Nanobody variants against the pyocin activator protein PrtN

The target, PrtN from Pseudomonadota: MECTTLKTVFLLMAQYDARAVIPIEWVARDFFSHLTADNLVRKISAGAIALPLVRMEDSVRSAKGISLLDLAAYIDRRVEAARKECRQLTGQGGR

The starting nanobody, numbered sequentially along its chain: DVQLVESGGGSVQAGGSLRLSCAASGRTSSIWIMAWFRQAPGKEREFVVAISPSSGDTSYADSVKGRFTISVDNAKDTVYLQMNSLKPEDTAVYYCAALGKDYDPVKLFSYWGLGTQVTVSS

The two are predicted to dock like this:
């Protein structure tokens, strides 16, 4: 069932008023509070954070953001990685 | 292509109820999410509610939770918005929107109706 991905999409829609592309400044503020927006862009551009960066123009000065759908998928991947780590640390097998 | 037609708008006193409909036609099997947005004069469009026709999952804006209920009739490719306990601040043009498999990553919702006016007087 694809409910997990859709549930995250629906939560982000409520949070961001169903904006298709979330400004990079908001993504940094809300999900990468340890980074500035510029640091987030640099990490994405270097491949350290697996999020496609949307540039509204072909200019380095262009407004930048993250697709709401791509952000939802990223959150789901991070949550699943965290769940796997939790099971490993607590010895819960039986995935 | 998908076509969306809203209906059911009108005028009502505060505390009253209205039921909006949005009938979808065309390539409706490609629709993943249907939603309602609204725009009051002089304000930006705002999200109201979304539903997944296949799973029934919903997401409501905080301002309408507990007062509005969305539902879908998949046989008619129609979503309904039951609006109860209406307030003057709910006054707006209400737009139906759809997200499908051919979505534009820059625009989340690619298909929009023309809107239906809802007016709530005190």
């Amino acid at each position: 069932m694809e409910c997990t991905t859709l549930k995250t999409v629906f939560l982000l829609m409520a949070q961001y008023d169903a904006r298709a592309v979330i400004p990079i400044e908001w993504v940094a503020r809300d999900f990468f509070s340890h980074l500035t927006a510029d640091n987030l862009v640099r990490k994405i551009s270097a491949g350290a954070i697996a999020l496609p960066l949307v540039r509204m123009e072909d200019s380095v000065r262009s407004a930048k953001g993250i697709s709401l759908l791509d952000l939802a998928a990223y959150i789901d991947r991070r949550v699943e990685a965290a769940r796997k780590e939790c099971r490993q640390l607590t010895g819960q097998g039986g995935r | 292509d998908v076509q969306l037609v809203e209906s059911g708008g009108g005028s009502v006193q505060a505390g009253g109820s209205l039921r909006l409909s949005c009938a979808a036609s065309g390539r409706t099997s490609s629709i993943w999410i249907m939603a309602w947005f609204r725009q009051a004069p002089g304000k930006e469009r705002e999200f109201v509610v979304a539903i997944s026709p296949s799973s029934g999952d919903t997401s409501y804006a905080d301002s309408v939770k507990g007062r509005f209920t969305i539902s879908v009739d998949n046989a008619k490719d129609t979503v309904y918005l039951q609006m109860n306990s209406l307030k003057p601040e709910d006054t707006a043009v209400y737009y139906c929107a759809a997200l499908g498999k051919d979505y534009d990553p820059v625009k989340l919702f690619s298909y929009w109706g023309l809107g239906t006016q809802v007016t709530v007087s005190s």

All structures and outcomes here come from computational prediction, and no binding has been measured experimentally.

The first variant combines S52D in CDR2 with V106L in CDR3, and it is about level with the starting design by the score. Neither nanobody is placed on the target with confidence, so there are no contacts to interpret. The starting sequence stays.

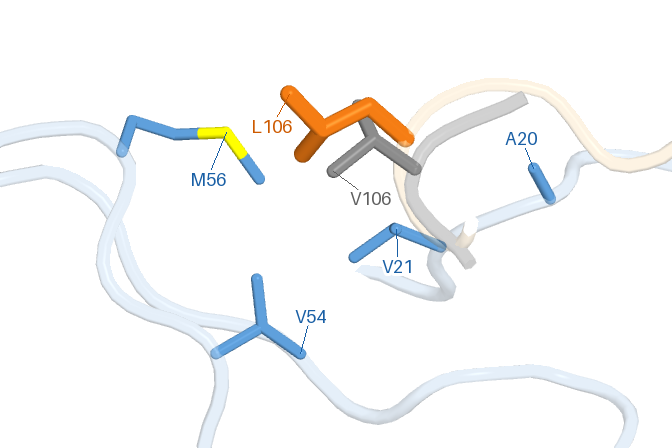
V106L near target A20, V21, V54 and M56, with the old side chain gray, the new one orange and target residues blue. Here and below, any dashes link polar atoms that lie close in one sampled model; the text follows the consensus of the predictions, so the two can differ.

With S54D in CDR2 and L108Y in CDR3, the design is far superior by the score. A defined pose appears, in which Y108 lies against target M13, A18, R19, A20 and L69 and hydrogen-bonds to the backbone of A18. D54 makes no consistent contact. Tyrosine, offering a broad ring and a polar tip, is the likelier cause, though the replacements arrive together. Both are carried forward.

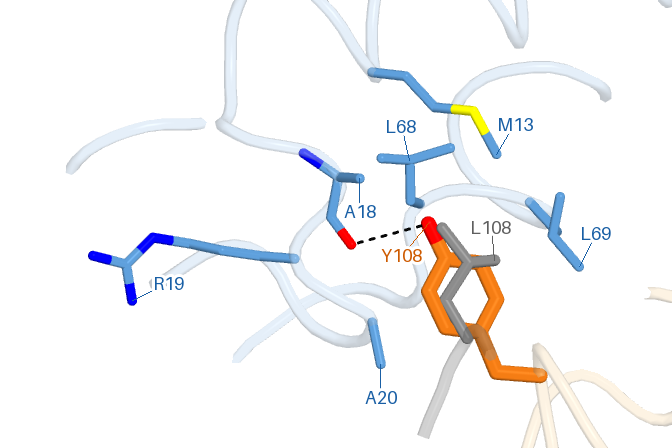
L108Y among target M13, A18, R19, A20, L68 and L69.

Pairing A50L in CDR2 with Y103R in CDR3 gives a far inferior variant. In the best design so far, A50 touches target F10 and Y103 rests on target L69, but the variant has no reliable pose. Leucine may crowd F10, or arginine may be a poor partner for the nonpolar L69. Neither replacement is kept.

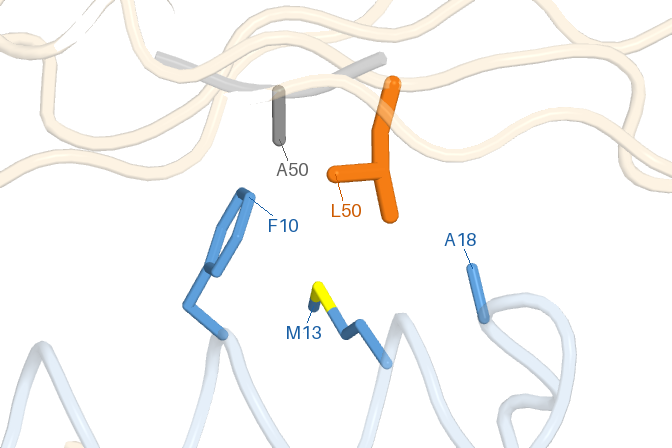
A50L beside target F10, M13 and A18.

F109W, in CDR3, is inferior by the score. Tryptophan keeps phenylalanine's contact with target M13 and adds a hydrogen bond to the target's A18 backbone. Binder L99 also reaches target L69, and binder E46 is no longer close to the like-charged target D17. These apparent gains leave the decline unexplained, and F109 stays.

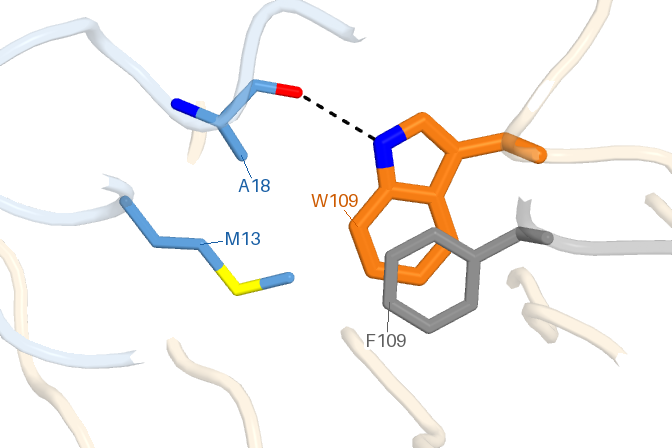
F109W next to target M13 and A18.

The CDR2 replacement D57E proves superior and is adopted. Aspartate touches target L6 and F10, while glutamate keeps both and also reaches K7. The extra methylene probably improves packing along this helix. A negative charge may suit the nearby lysine too, although the modelled contact is packing and no salt bridge is seen.

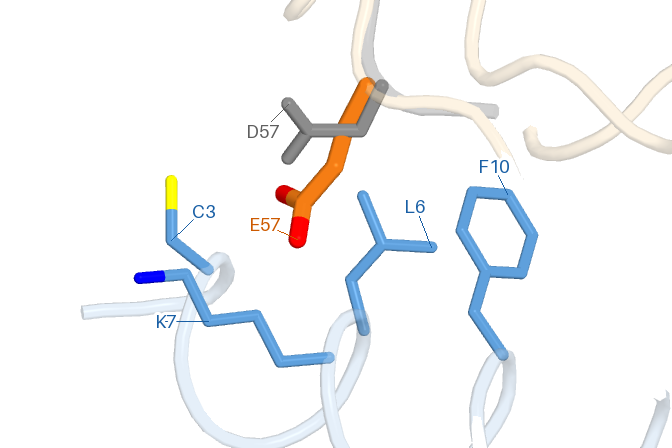
D57E alongside target C3, L6, K7 and F10.

Next come S59V in CDR2 and G100E in CDR3, together superior by the score. S59 touches target F10 and hydrogen-bonds to its backbone, whereas valine gives up that bond and offers the ring a nonpolar surface. Position 100 has no lasting target contact as either residue. Valine is the more obvious explanation, but this pair cannot settle the credit. Both join the best design so far.

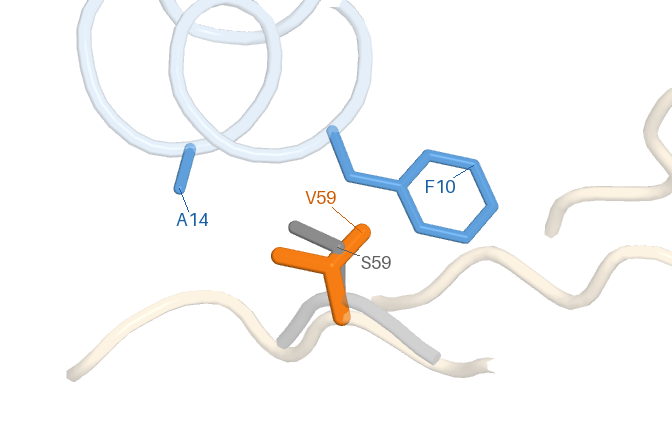
S59V near target F10 and A14.

The variant carrying S55G in CDR2 and F109R in CDR3 is far inferior, and its placement becomes uncertain. S55 only grazes target L6, while F109 packs against target M13. Putting a charge in place of that ring is a plausible cause, though glycine could also loosen CDR2. Both are dropped.

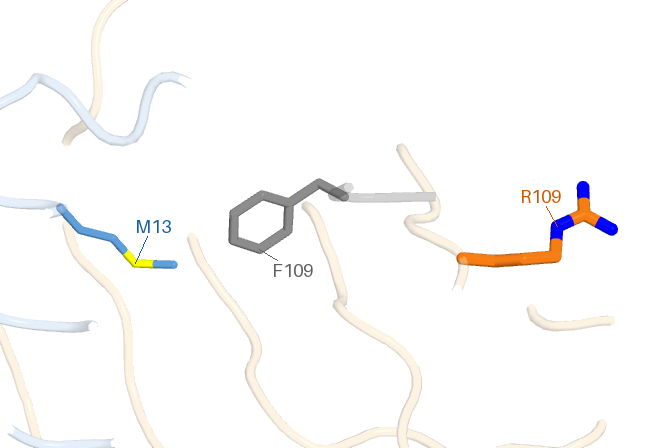
F109R by target M13, with the variant laid onto the earlier design's pose.

Y108E on its own leaves the design far inferior by the score. Of tyrosine's partners on the target, glutamate retains only A20, and the hydrogen bond to A18 is gone. A new bond from the backbone of binder P105 to target S67 does not compensate. A carboxylate seems ill suited to covering M13 and L69, so Y108 is retained.

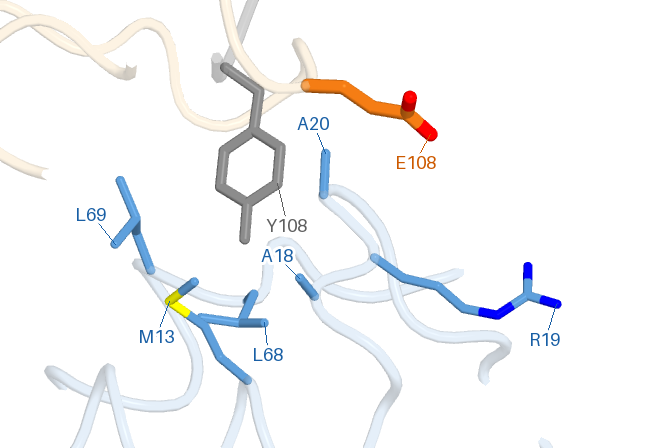
Y108E among target M13, A18, R19, A20, L68 and L69.

When E57F is combined with Y108D, the result is far inferior. In the best design so far, E57 touches target L6 and Y108 spans the patch around A18, but the variant cannot be docked confidently. Aspartate probably shares glutamate's drawbacks at 108, which leaves the effect of F57 unknown. Neither is taken up.

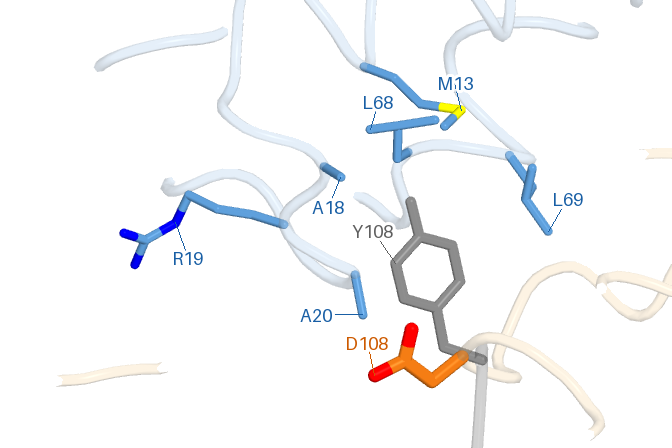
Y108D with target M13, A18, R19, A20, L68 and L69.

Restoring the original leucine with Y108L is inferior by the score. Leucine still covers target M13, A18, A20 and L69, but loses R19 and the hydrogen bond to A18, while the bond from binder P105 to target S67 appears again. The decline is milder than with glutamate, suggesting that nonpolar bulk does part of tyrosine's job. Tyrosine stays, and this single replacement supports its role in the earlier gain.

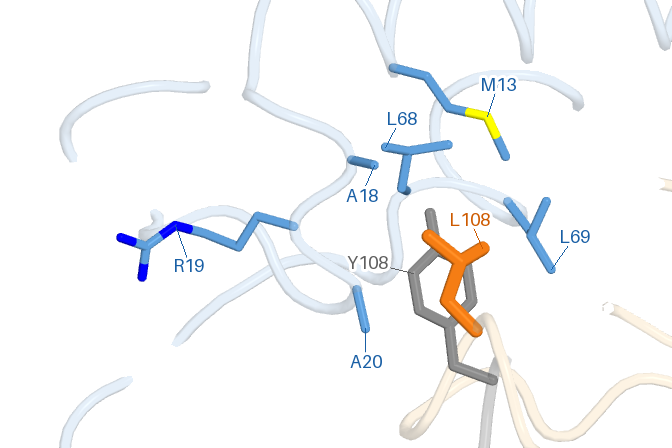
Y108L against target M13, A18, R19, A20, L68 and L69.

V59S together with Y108L comes out far inferior and is set aside. L108 and P105 behave as in the previous variant, and S59 regains its backbone hydrogen bond to target F10 while still touching that residue. Since the drop exceeds that of Y108L alone, valine appears to contribute in its own right. Nonpolar packing on F10 seems worth more here than serine's bond.

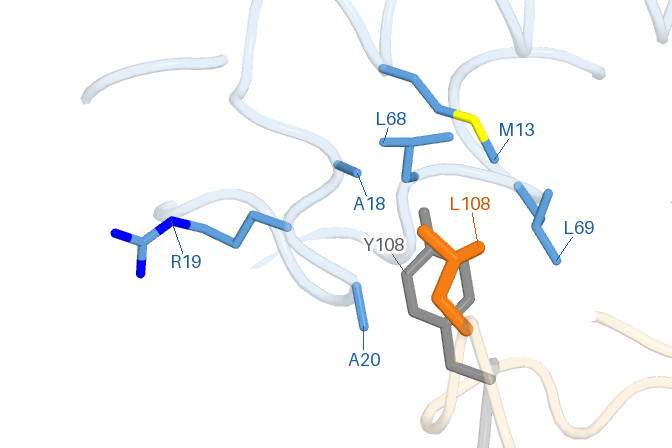
Y108L, from the variant with V59S, amid target M13, A18, R19, A20, L68 and L69.

By the score, Y108H is far inferior to the best design so far. Histidine keeps the hydrogen bond to the target's A18 backbone, and the P105 bond to target S67 forms, but the side chain packs only on A20. Leucine preserves most of the packing without the A18 bond and fares better, so covering the patch probably matters more than that bond. Y108 remains.

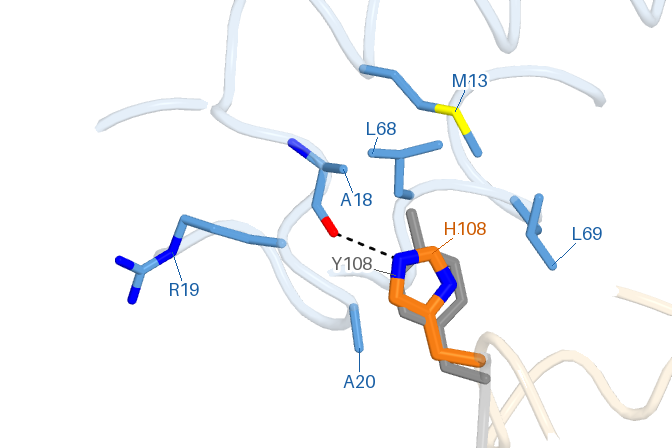
Y108H near target M13, A18, R19, A20, L68 and L69.

Combining S52D with Y108L yields a far inferior design, which is not kept. Position 52 shifts its contact from target L6 to F10. L108 makes its usual contacts plus target L68, still without R19 or the A18 hydrogen bond, and the P105 bond recurs. The drop is larger than for Y108L alone, perhaps because aspartate puts a charge against a nonpolar surface. The first variant also carried S52D without a decline, but had no defined interface to disturb.

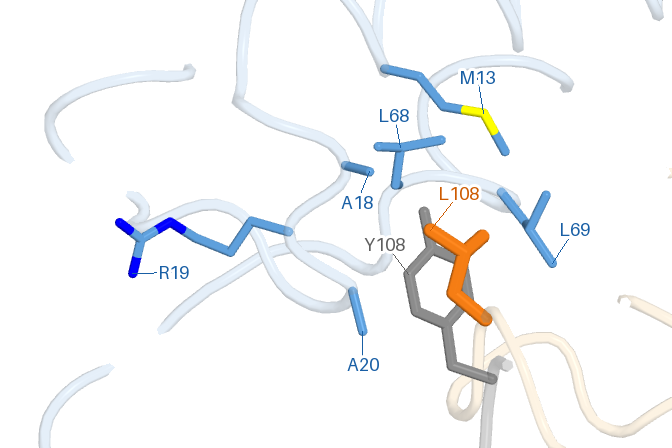
Y108L, from the variant with S52D, beside target M13, A18, R19, A20, L68 and L69.

A50V and E57W, both in CDR2, are together far inferior by the score. Each extends its contacts, with V50 adding target M13 to F10, and W57 adding K7 and F10 to L6. Binder W32, I33 and V59 also gain target V9, M13 and A14, respectively. In the framework, however, F37 loses target A18, and F47 loses both M13 and its backbone hydrogen bond to D17. The added bulk may shift the nanobody off these supports, though neither replacement can be blamed individually. A50 and E57 stay.

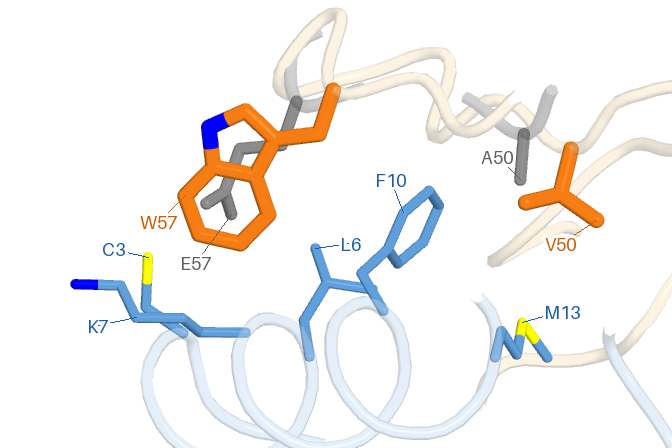
E57W and A50V facing target C3, L6, K7, F10 and M13.

I51L, in CDR2, leaves the score essentially unchanged. Either side chain only brushes target F10, so exchanging these similar hydrophobic residues probably alters little at the interface. Isoleucine is retained.

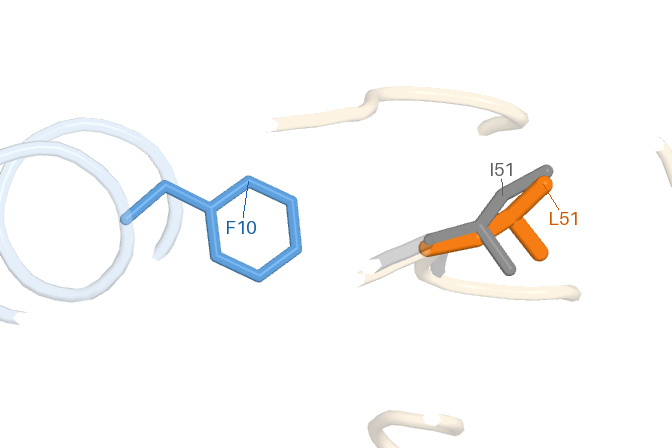
I51L near target F10.

With S52A, the design is about equal to the best design so far. Alanine touches target L6 just as serine does, which suggests that the hydroxyl is dispensable and a small side chain is enough. Serine stays.

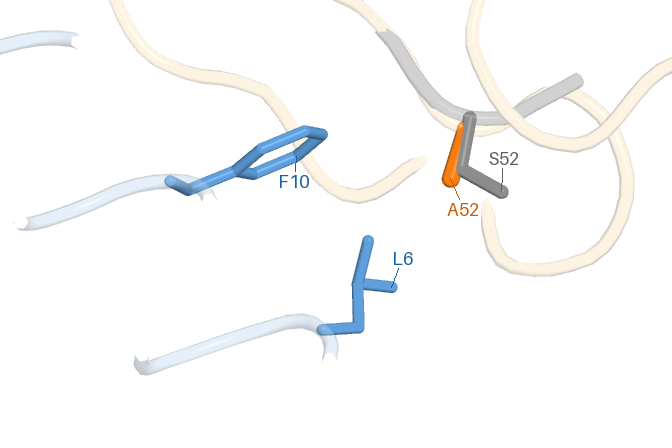
S52A beside target L6 and F10.

The pairing of S52M and Y108K is far inferior by the score and is discarded. With no dependable pose, neither S52's contact with target L6 nor Y108's contacts around A18 have a counterpart. Lysine would bring a positive charge to a largely nonpolar patch beside target R19, and methionine may be too large at 52, but their effects cannot be separated.

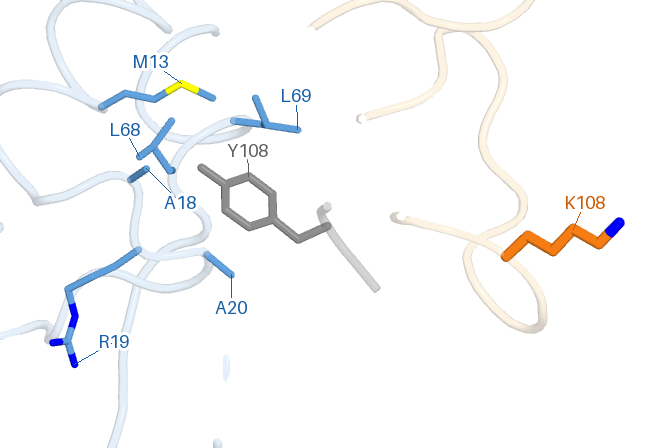
Y108K among target M13, A18, R19, A20, L68 and L69, with the variant laid onto the earlier design's pose.

The best design overall carries S54D, D57E, S59V, G100E and L108Y. It is far superior to the start by the score, and its predicted interface is moderately confident.

Its sequence: DVQLVESGGGSVQAGGSLRLSCAASGRTSSIWIMAWFRQAPGKEREFVVAISPDSGETVYADSVKGRFTISVDNAKDTVYLQMNSLKPEDTAVYYCAALEKDYDPVKYFSYWGLGTQVTVSS

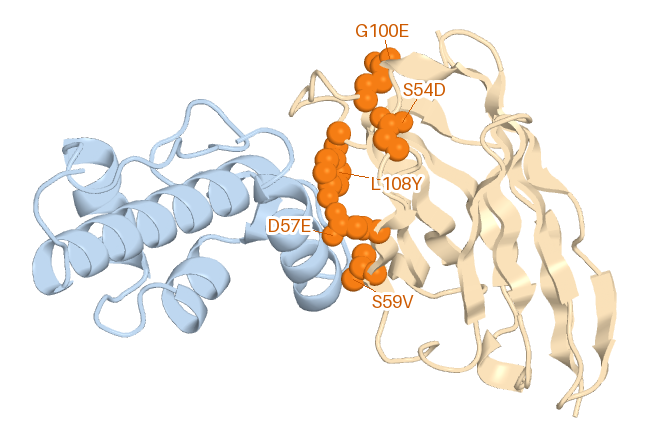
The whole final complex, with the target pale blue, the binder pale orange and side chains that differ from the start as orange spheres.

The predictions favor a binder that covers PrtN's largely nonpolar helical surface at L6, F10, M13 and L69, along with the loop from D17 to A20. The clearest preference is for tyrosine at binder position 108, where it spans helices and loop and hydrogen-bonds to the A18 backbone. Around it, aromatic residues carry the interface: Y103 on target L69, F109 on M13, and framework F37 and F47 on the loop, with F47 also touching M13 and bonding through its backbone to D17.

Along the target's L6 and F10, binder W32 and I33 supply hydrophobic packing. Here the predictions favor valine over serine at 59, glutamate over aspartate at 57, and a small uncharged residue at 52. Alanine at 50 and E57 are best left alone, as every variant enlarging them is inferior, though always with a second replacement present. The other changes to avoid are a charged residue, histidine or leucine at 108, and tryptophan at 109. Extra contacts alone do not ensure stronger predicted binding, particularly when the framework's contacts with the target loop are lost.